Variants of a minibinder against a ubiquitin-like domain

The target was a ubiquitin-like domain-containing protein from Pseudocrenilabrinae.

Target sequence: MDITITMVSGSHTVSVNPQDTVGSLKIKIQSMLGVDPQRQRLVFINGQKTPLNDDSKPISYYGLQHGSQVSLLVTEPPLPAPIQVTLKNEKGQPSTYDIQPGETVSNFKNRVEKREGVPASQQRLIHESREMQGGKLEDYSVRNHSTIYMTLRLRGG

Starting binder sequence: SSLKERRRRTAMEMLRIAKKLLRSEEDREEVQMNLTLIVIDTEKGDKKGAVRNFKKAYKVAEGAKKNSKKLFRMFARNARRLRRMILQ

This is the structural model for those sequences.
């Protein structure tokens, strides 16, 4: 059966089976329009506005049939929440840092320098027995409530 | 270009402006829904429905005027154009 997917930008006809789930319809729309299923809100327009809220349900559950008109709203995905970590400095003193998604080790060292007064080049940051020297904090399995230990780097020579 | 095409372009511009003007995703979704319904209503010849949904979208944007008077004026200018095209 054919249904119409309507956006502000245009309409698209999609061939579906009544037993197709809402989730499988979103994957079809992803193939056609490049919109991730997580960003899709589908609403059946039938004199009322019937949201297709349950991805596991067949589209026939919501009363879709040939010629049905479905509105597609494209939303922004939820932003990951910042995480909170504890740094134990070289004196054993704890401090709390809010870590943004994707924060780099380099940027974190600069923040520690500003707050603790230890030059970033002298910082040795350790998480779960691994020294963090580059990349992102997440590459070292840093997560919410992680503890990072700081020691001072030995002088070269 | 056709009346249908001009309505869609105007509605798309309103949506683009609304996404910058509105700070909550709920408000952005509400404007997007009502603009989509205007497109549907006008294609069916339902001018009364289109005007009703136009008013809903406009009210949401007007409630956010304090966020940016400039963006709201841009939205309102396009809204006047869309309303004329609904009534044609």
């Amino acid at each position: 059966m054919d249904i119409t997917i309507t956006m502000v930008s245009g309409s698209h006809t999609v061939s579906v089976n009544p037993q197709d789930t809402v989730g499988s319809l979103k994957i079809k729309i992803q193939s056609m329009l490049g919109v991730d299923p997580q960003r899709q809100r589908l609403v059946f327009i039938n004199g009322q506005k019937t949201p297709l809220n349950d991805d596991s349900k067949p589209i026939s559950y919501y009363g879709l049939q040939h010629g049905s008109q479905v509105s597609l709203l494209v939303t922004e995905p939820p932003l990951p929440a910042p995480i909170q970590v504890t740094l134990k400095n070289e004196k054993g003193q704890p401090s709390t840092y809010d870590i943004q998604p994707g924060e780099t080790v380099s940027n974190f060292k600069n923040r520690v320098e500003k707050r603790e007064g230890v030059p970033a080049s002298q910082q040795r940051l350790i998480h779960e027995s691994r020294e963090m020297q580059g990349g992102k904090l997440e590459d070292y399995s840093v997560r919410n409530h992680s503890t990072i230990y700081m020691t001072l780097r030995l002088r070269g020579g | 270009s056709s009346l249908k095409e001009r309505r869609r372009r105007t509605a798309m511009e309103m949506l683009r402006i609304a996404k910058k003007l509105l700070r909550s995703e709920e408000d952005r979704e509400e404007v997007q829904m009502n603009l989509t319904l205007i497109v549907i209503d006008t294609e069916k010849g339902d001018k009364k429905g289109a005007v009703r949904n136009f008013k809903k979208a406009y009210k949401v944007a007007e409630g956010a005027k304090k966020n940016s008077k400039k963006l709201f004026r841009m939205f309102a200018r396009n809204a006047r154009r869309l309303r004329r095209m609904i009534l044609q």

Every structure and binding outcome below came from computation rather than experiment.

The first variant, Q32R in binder helix 2, probably left the binder holding the target far less tightly, according to the prediction. Q32 had rested against target L73, and with arginine the complex could not be modelled reliably. A long, charged side chain may fit poorly beside that leucine. The starting design remained the parent, the best design so far and the basis of the next variant.

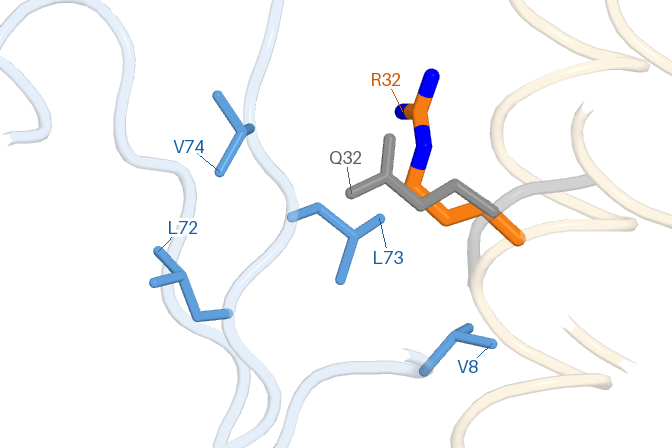
Q32R near target V8, L72, L73 and V74, with the old side chain gray, the new one orange and target residues blue. These views use one predicted model apiece and draw its polar contacts as dashes; the description keeps to bonds found in a majority of the models.

The predicted affinity conferred by R8W and M12Y, in helix 1, trailed far behind the parent's. R8 had lain against target G10, and M12 against target V8 and S9. No dependable binding arrangement emerged, perhaps because two aromatic rings crowded this turn of the target. Both mutations were dropped.

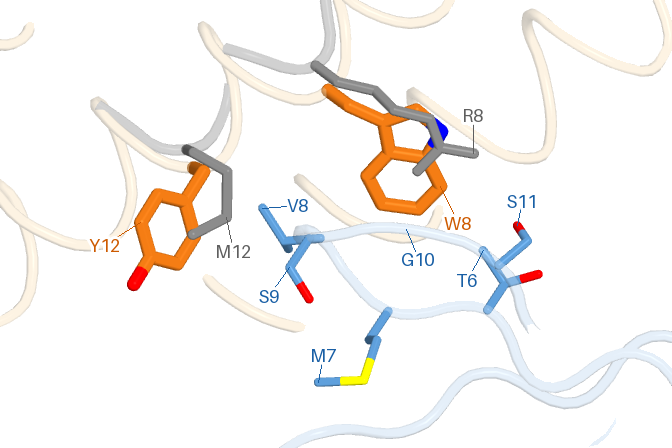
R8W and M12Y beside target residues T6 through S11.

R8S with L15M, also in helix 1, seemed to help predicted binding. Serine replaced the arginine's contact at target G10 with a hydrogen bond to the target S9 backbone, while M15 lacked the leucine's steady contact with target V8. Elsewhere, binder Q32 gained a hydrogen bond to the target V74 backbone, binder L35 and V39 met target V8 and T6 respectively, and binder E25 lost its bond to the target E76 backbone. Neither mutation could be credited alone, and both entered the parent.

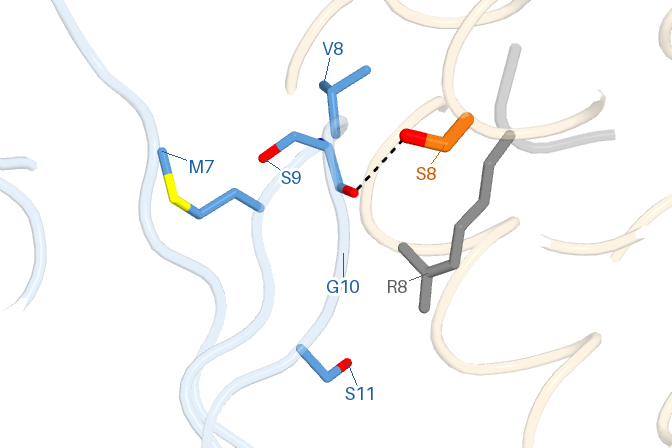
R8S beside target residues M7 through S11.

A11R, in helix 1, probably tightened binding in the model. The alanine had only grazed target V8, whereas arginine hydrogen-bonded to that residue's backbone, a plausible benefit of a long side chain tipped with donors. Binder V39 gained contact with target G10, although it and binder M12 drew away from target V8. This variant became the parent.

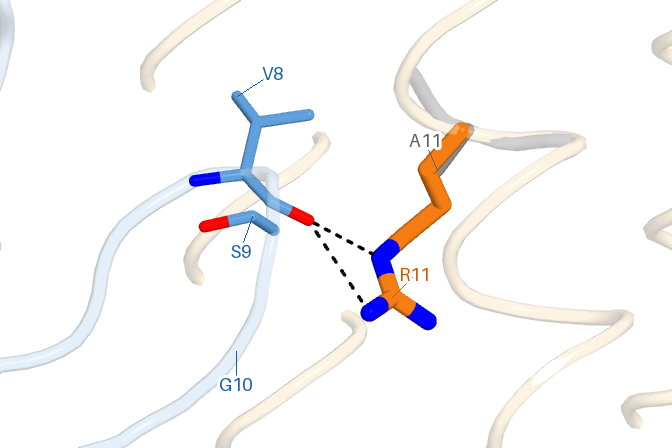
A11R near target V8, S9 and G10, with the old binder laid onto the new pose.

The computed affinity with Q32M, in helix 2, roughly equalled the parent's. Methionine kept the contacts with target V8 and L73 and lay against target V74, but gave up the hydrogen bond to its backbone. Binder T36 also lost touch with target T6. Added nonpolar contact may have offset these losses, and the parent kept Q32.

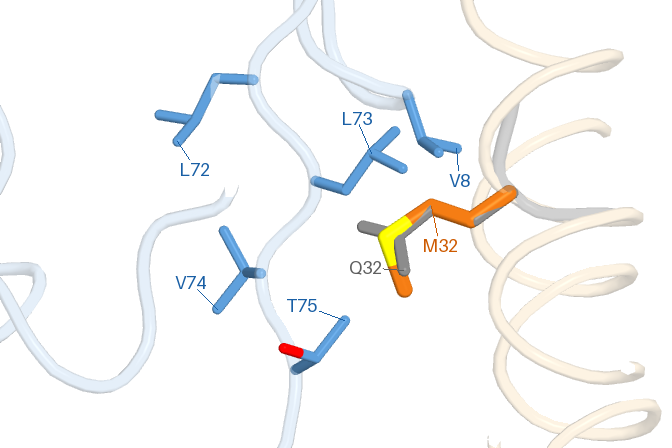
Q32M among target V8, L72, L73, V74 and T75.

K19H in helix 1 with E43D in helix 2 seemed not to matter for predicted binding. Neither residue at position 19 touched the target consistently, and the shorter carboxylate at 43 still hydrogen-bonded to target S11. The pair was not carried forward.

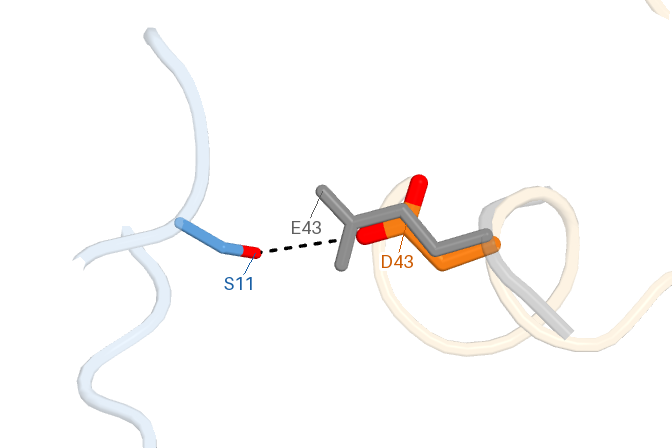
E43D next to target S11.

Together, R11F in helix 1 and E25D, L35F and V39A in helix 2 were expected to leave the binder less tightly bound. F11 touched target V8 but could not donate the arginine's hydrogen bond, and A39 only brushed target T6, where valine had covered target T6 and G10. F35 kept the contact with target V8, and D25 lost a marginal one with target T75. The losses at 11 and 39 were plausible causes, though neither was isolated. All four mutations were discarded.

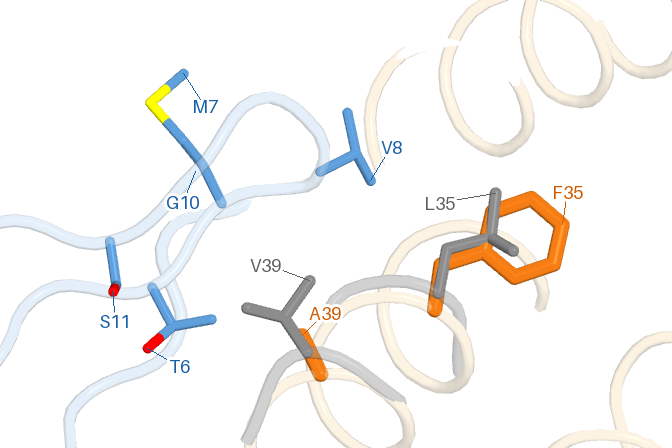
V39A and L35F with target T6, M7, V8, G10 and S11.

The modelled affinity after S8R, which restored the original helix 1 arginine, about matched the parent's. R8 leaned on target S9 instead of bonding to its backbone, and binder M12 regained target V8. The serine's hydrogen bond thus appeared replaceable, though the parent kept S8.

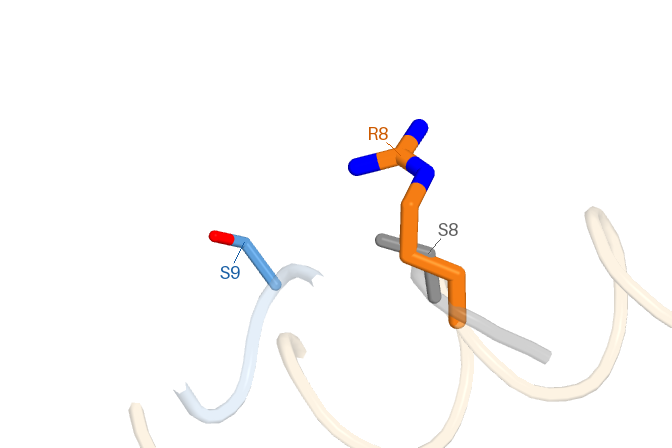
S8R next to target S9.

V39Q with E43K, both in helix 2, appeared to hurt predicted binding. Q39 held on to target T6 but not G10, and K43 merely skimmed target T4 and S11, losing the glutamate's hydrogen bond to the latter. Either the added polarity at 39 or the charge reversal at 43 could have been responsible, and neither was kept.

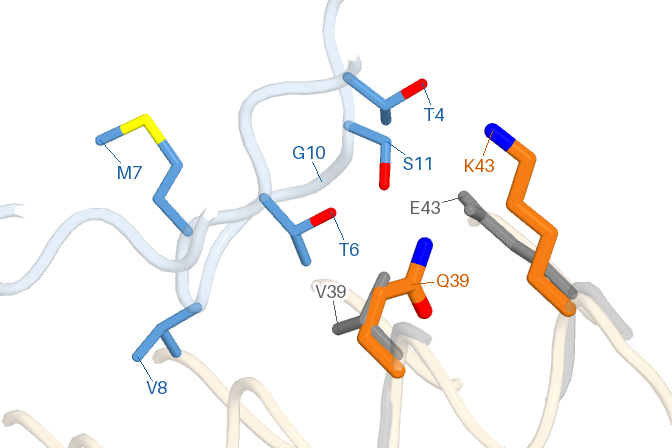
V39Q and E43K with target T4, T6, M7, V8, G10 and S11.

E29D, in helix 2, was predicted to leave binding about as tight as before. Both acids formed a salt bridge with target R41, so that pairing apparently tolerated a shorter side chain. The parent was unchanged.

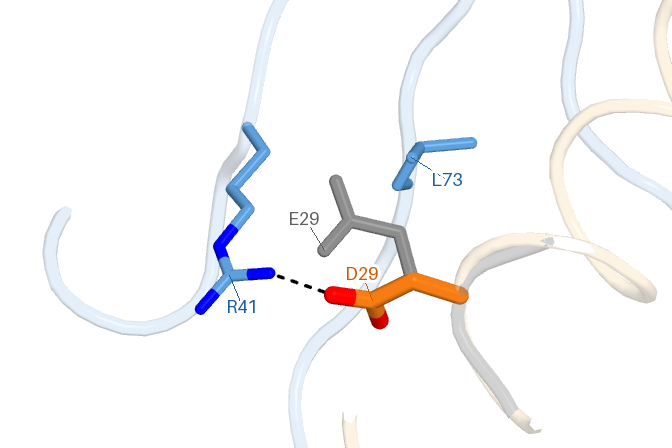
E29D with target R41 and L73.

With S8D and M12F in helix 1 and E25V and I40M in helix 2, computed affinity fell below the parent's. D8 lost the hydrogen bond to target S9, F12 traded contact with that serine for a glancing one with target V8, and V25 made no lasting contact. M40 added target S71 to the isoleucine's partners, target T6, I45 and Q69. Binder R28 also gained a salt bridge to target E76, and binder T36 a hydrogen bond to the target V8 backbone. The losses on helix 1 may have outweighed these gains, and the variant was set aside.

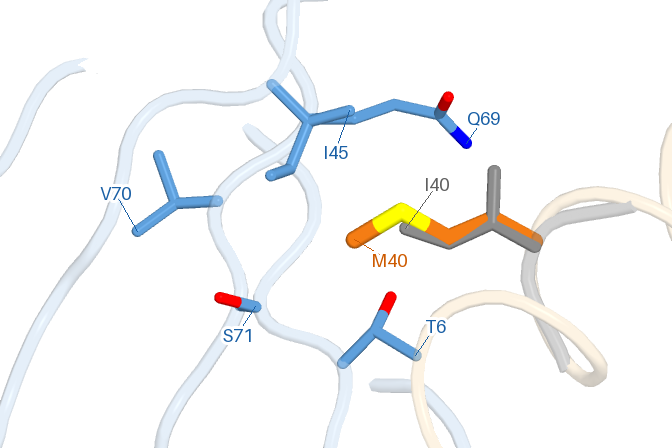
I40M among target T6, I45, Q69, V70 and S71.

K20Q, in helix 1, seemed to make no difference to modelled binding. Neither side chain engaged the target steadily, and the parent retained K20.

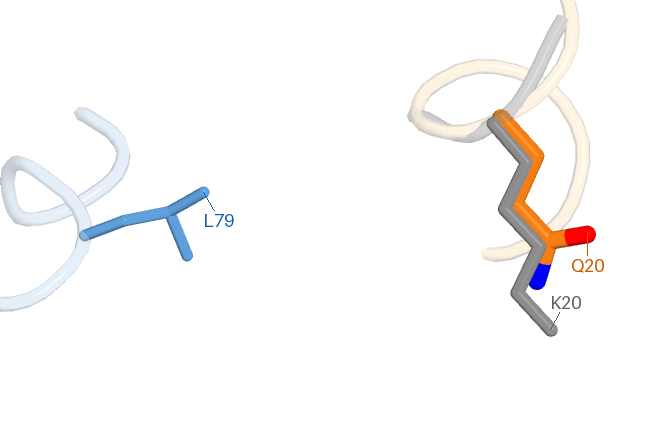
K20Q with target L79.

M12Y in helix 1 with I40H in helix 2 probably loosened binding in the model. Y12 lost the methionine's contact with target S9 and scarcely reached target V8. H40 kept the isoleucine's neighbors and added hydrogen bonds to target Q69 and S71. Such bonds do not always repay the cost of removing a polar group from water, but the tyrosine could equally have been at fault. Neither mutation was adopted.

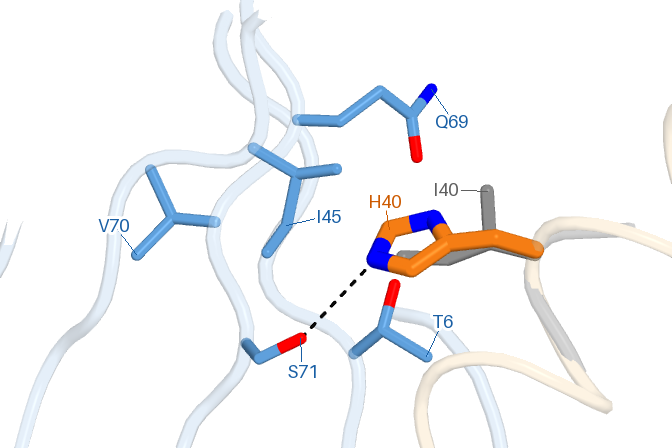
I40H among target T6, I45, Q69, V70 and S71.

The predicted affinity conferred by S8R and M15L in helix 1, with E29L and M33L in helix 2, exceeded the parent's. L29 gave up the salt bridge with target R41 to settle against target L73 and T75, while L33 kept target L73 and exchanged target V43 for K49. R8 rested on target S9, and binder L15 and M12 on target V8. Binder E25 recovered its contact with target T75 and its bond to the target E76 backbone, while binder V39 lost target G10. Since S8R alone had been neutral, the gain probably came from the leucines, whose nonpolar contacts may have been worth more than the salt bridge. This variant became the parent.

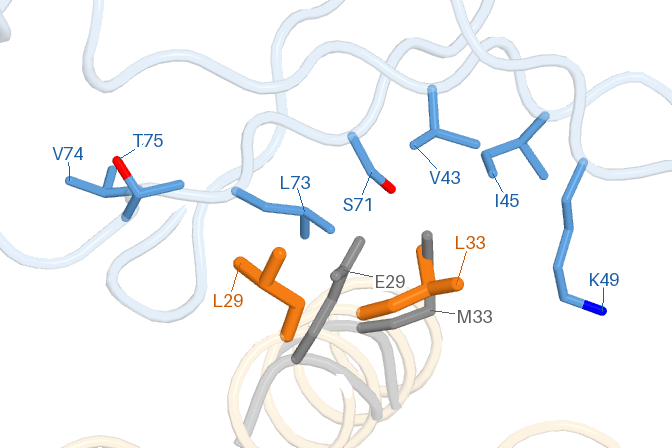
M33L and E29L with target V43, I45, K49, S71, L73, V74 and T75.

R28K with T36P, in helix 2, seemed to hurt predicted binding severely. K28 lost only a faint contact with target E76. P36 still sat against target T6, M7 and V8 but lacked the threonine's hydrogen bond to target S71. Further along, binder V39 lost target T6 and binder E43 its bond to target S11. Proline interrupts a helix's backbone hydrogen bonding, which made it the likelier cause. Both mutations were rejected.

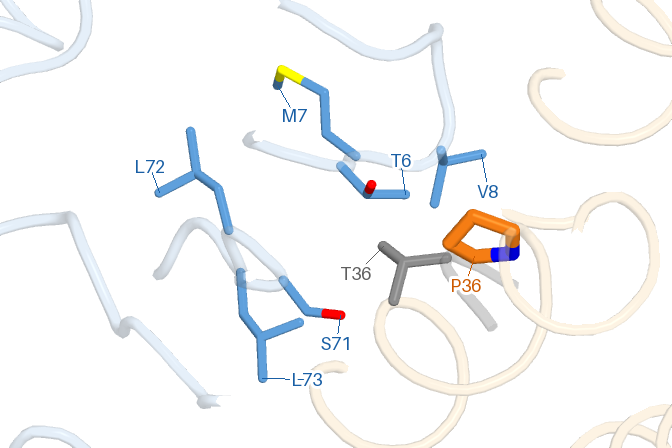
T36P with target T6, M7, V8, S71, L72 and L73.

F54L, in helix 3, was expected to leave the binder about as tightly bound as the parent. Neither residue made sustained contact with the target, and the parent kept F54.

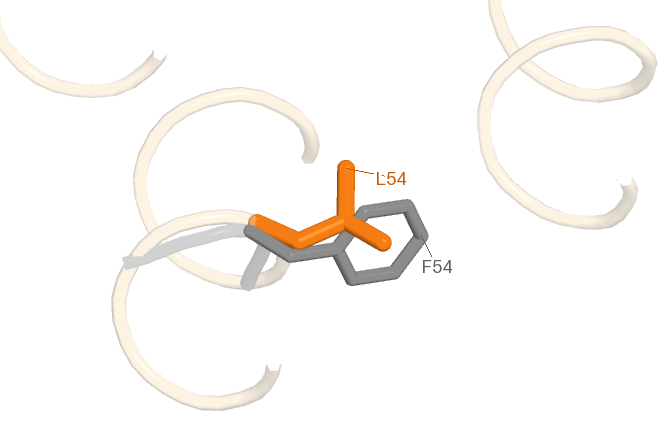
F54L, with no target residue close enough to be drawn.

The best design overall was the variant made by S8R, M15L, E29L and M33L. With positions 8 and 15 restored, it differed from the start only by A11R, E29L and M33L. It was predicted to bind far better than the start, through a confidently modelled interface.

Final binder sequence: SSLKERRRRTRMEMLRIAKKLLRSEEDRLEVQLNLTLIVIDTEKGDKKGAVRNFKKAYKVAEGAKKNSKKLFRMFARNARRLRRMILQ

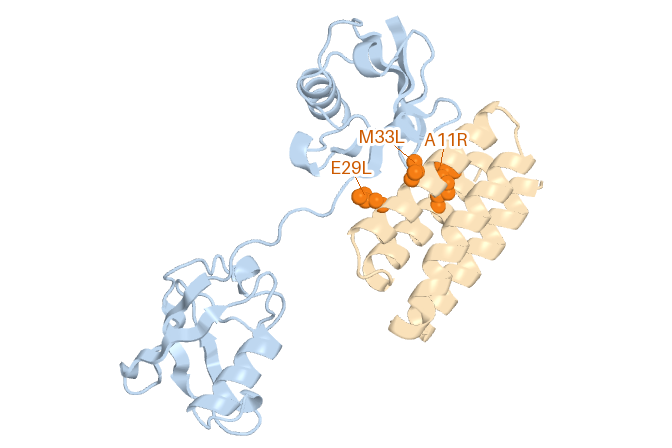
The final complex, with the target pale blue, the binder pale orange and the side chains that differ from the start as orange spheres.

The predictions favored a binder whose helix 2 laid aliphatic side chains along the target: L29 and L33 around target L73, L35 on target V8, L37 on target I45, and V39 and I40 on target T6. Polar side chains supplied hydrogen bonds, from binder E25 and Q32 to the backbones of target E76 and V74, and from binder T36 and E43 to target S71 and S11. Methionine at 32 and aspartate at 43 were tolerated. On helix 1, the predictions favored arginine at 11, reaching the target V8 backbone, with nonpolar M12 and L15 against the same valine and either arginine or serine at 8. Binder K19 formed a salt bridge with target E76 in the best design, though its value there went untested.

The clearest thing to avoid was arginine at binder position 32. The predictions also disfavored variants with proline at 36, aromatic rings at 8, 11 or 12, alanine or glutamine at 39, methionine or histidine at 40, or lysine at 43, although each of these was tried only alongside other mutations.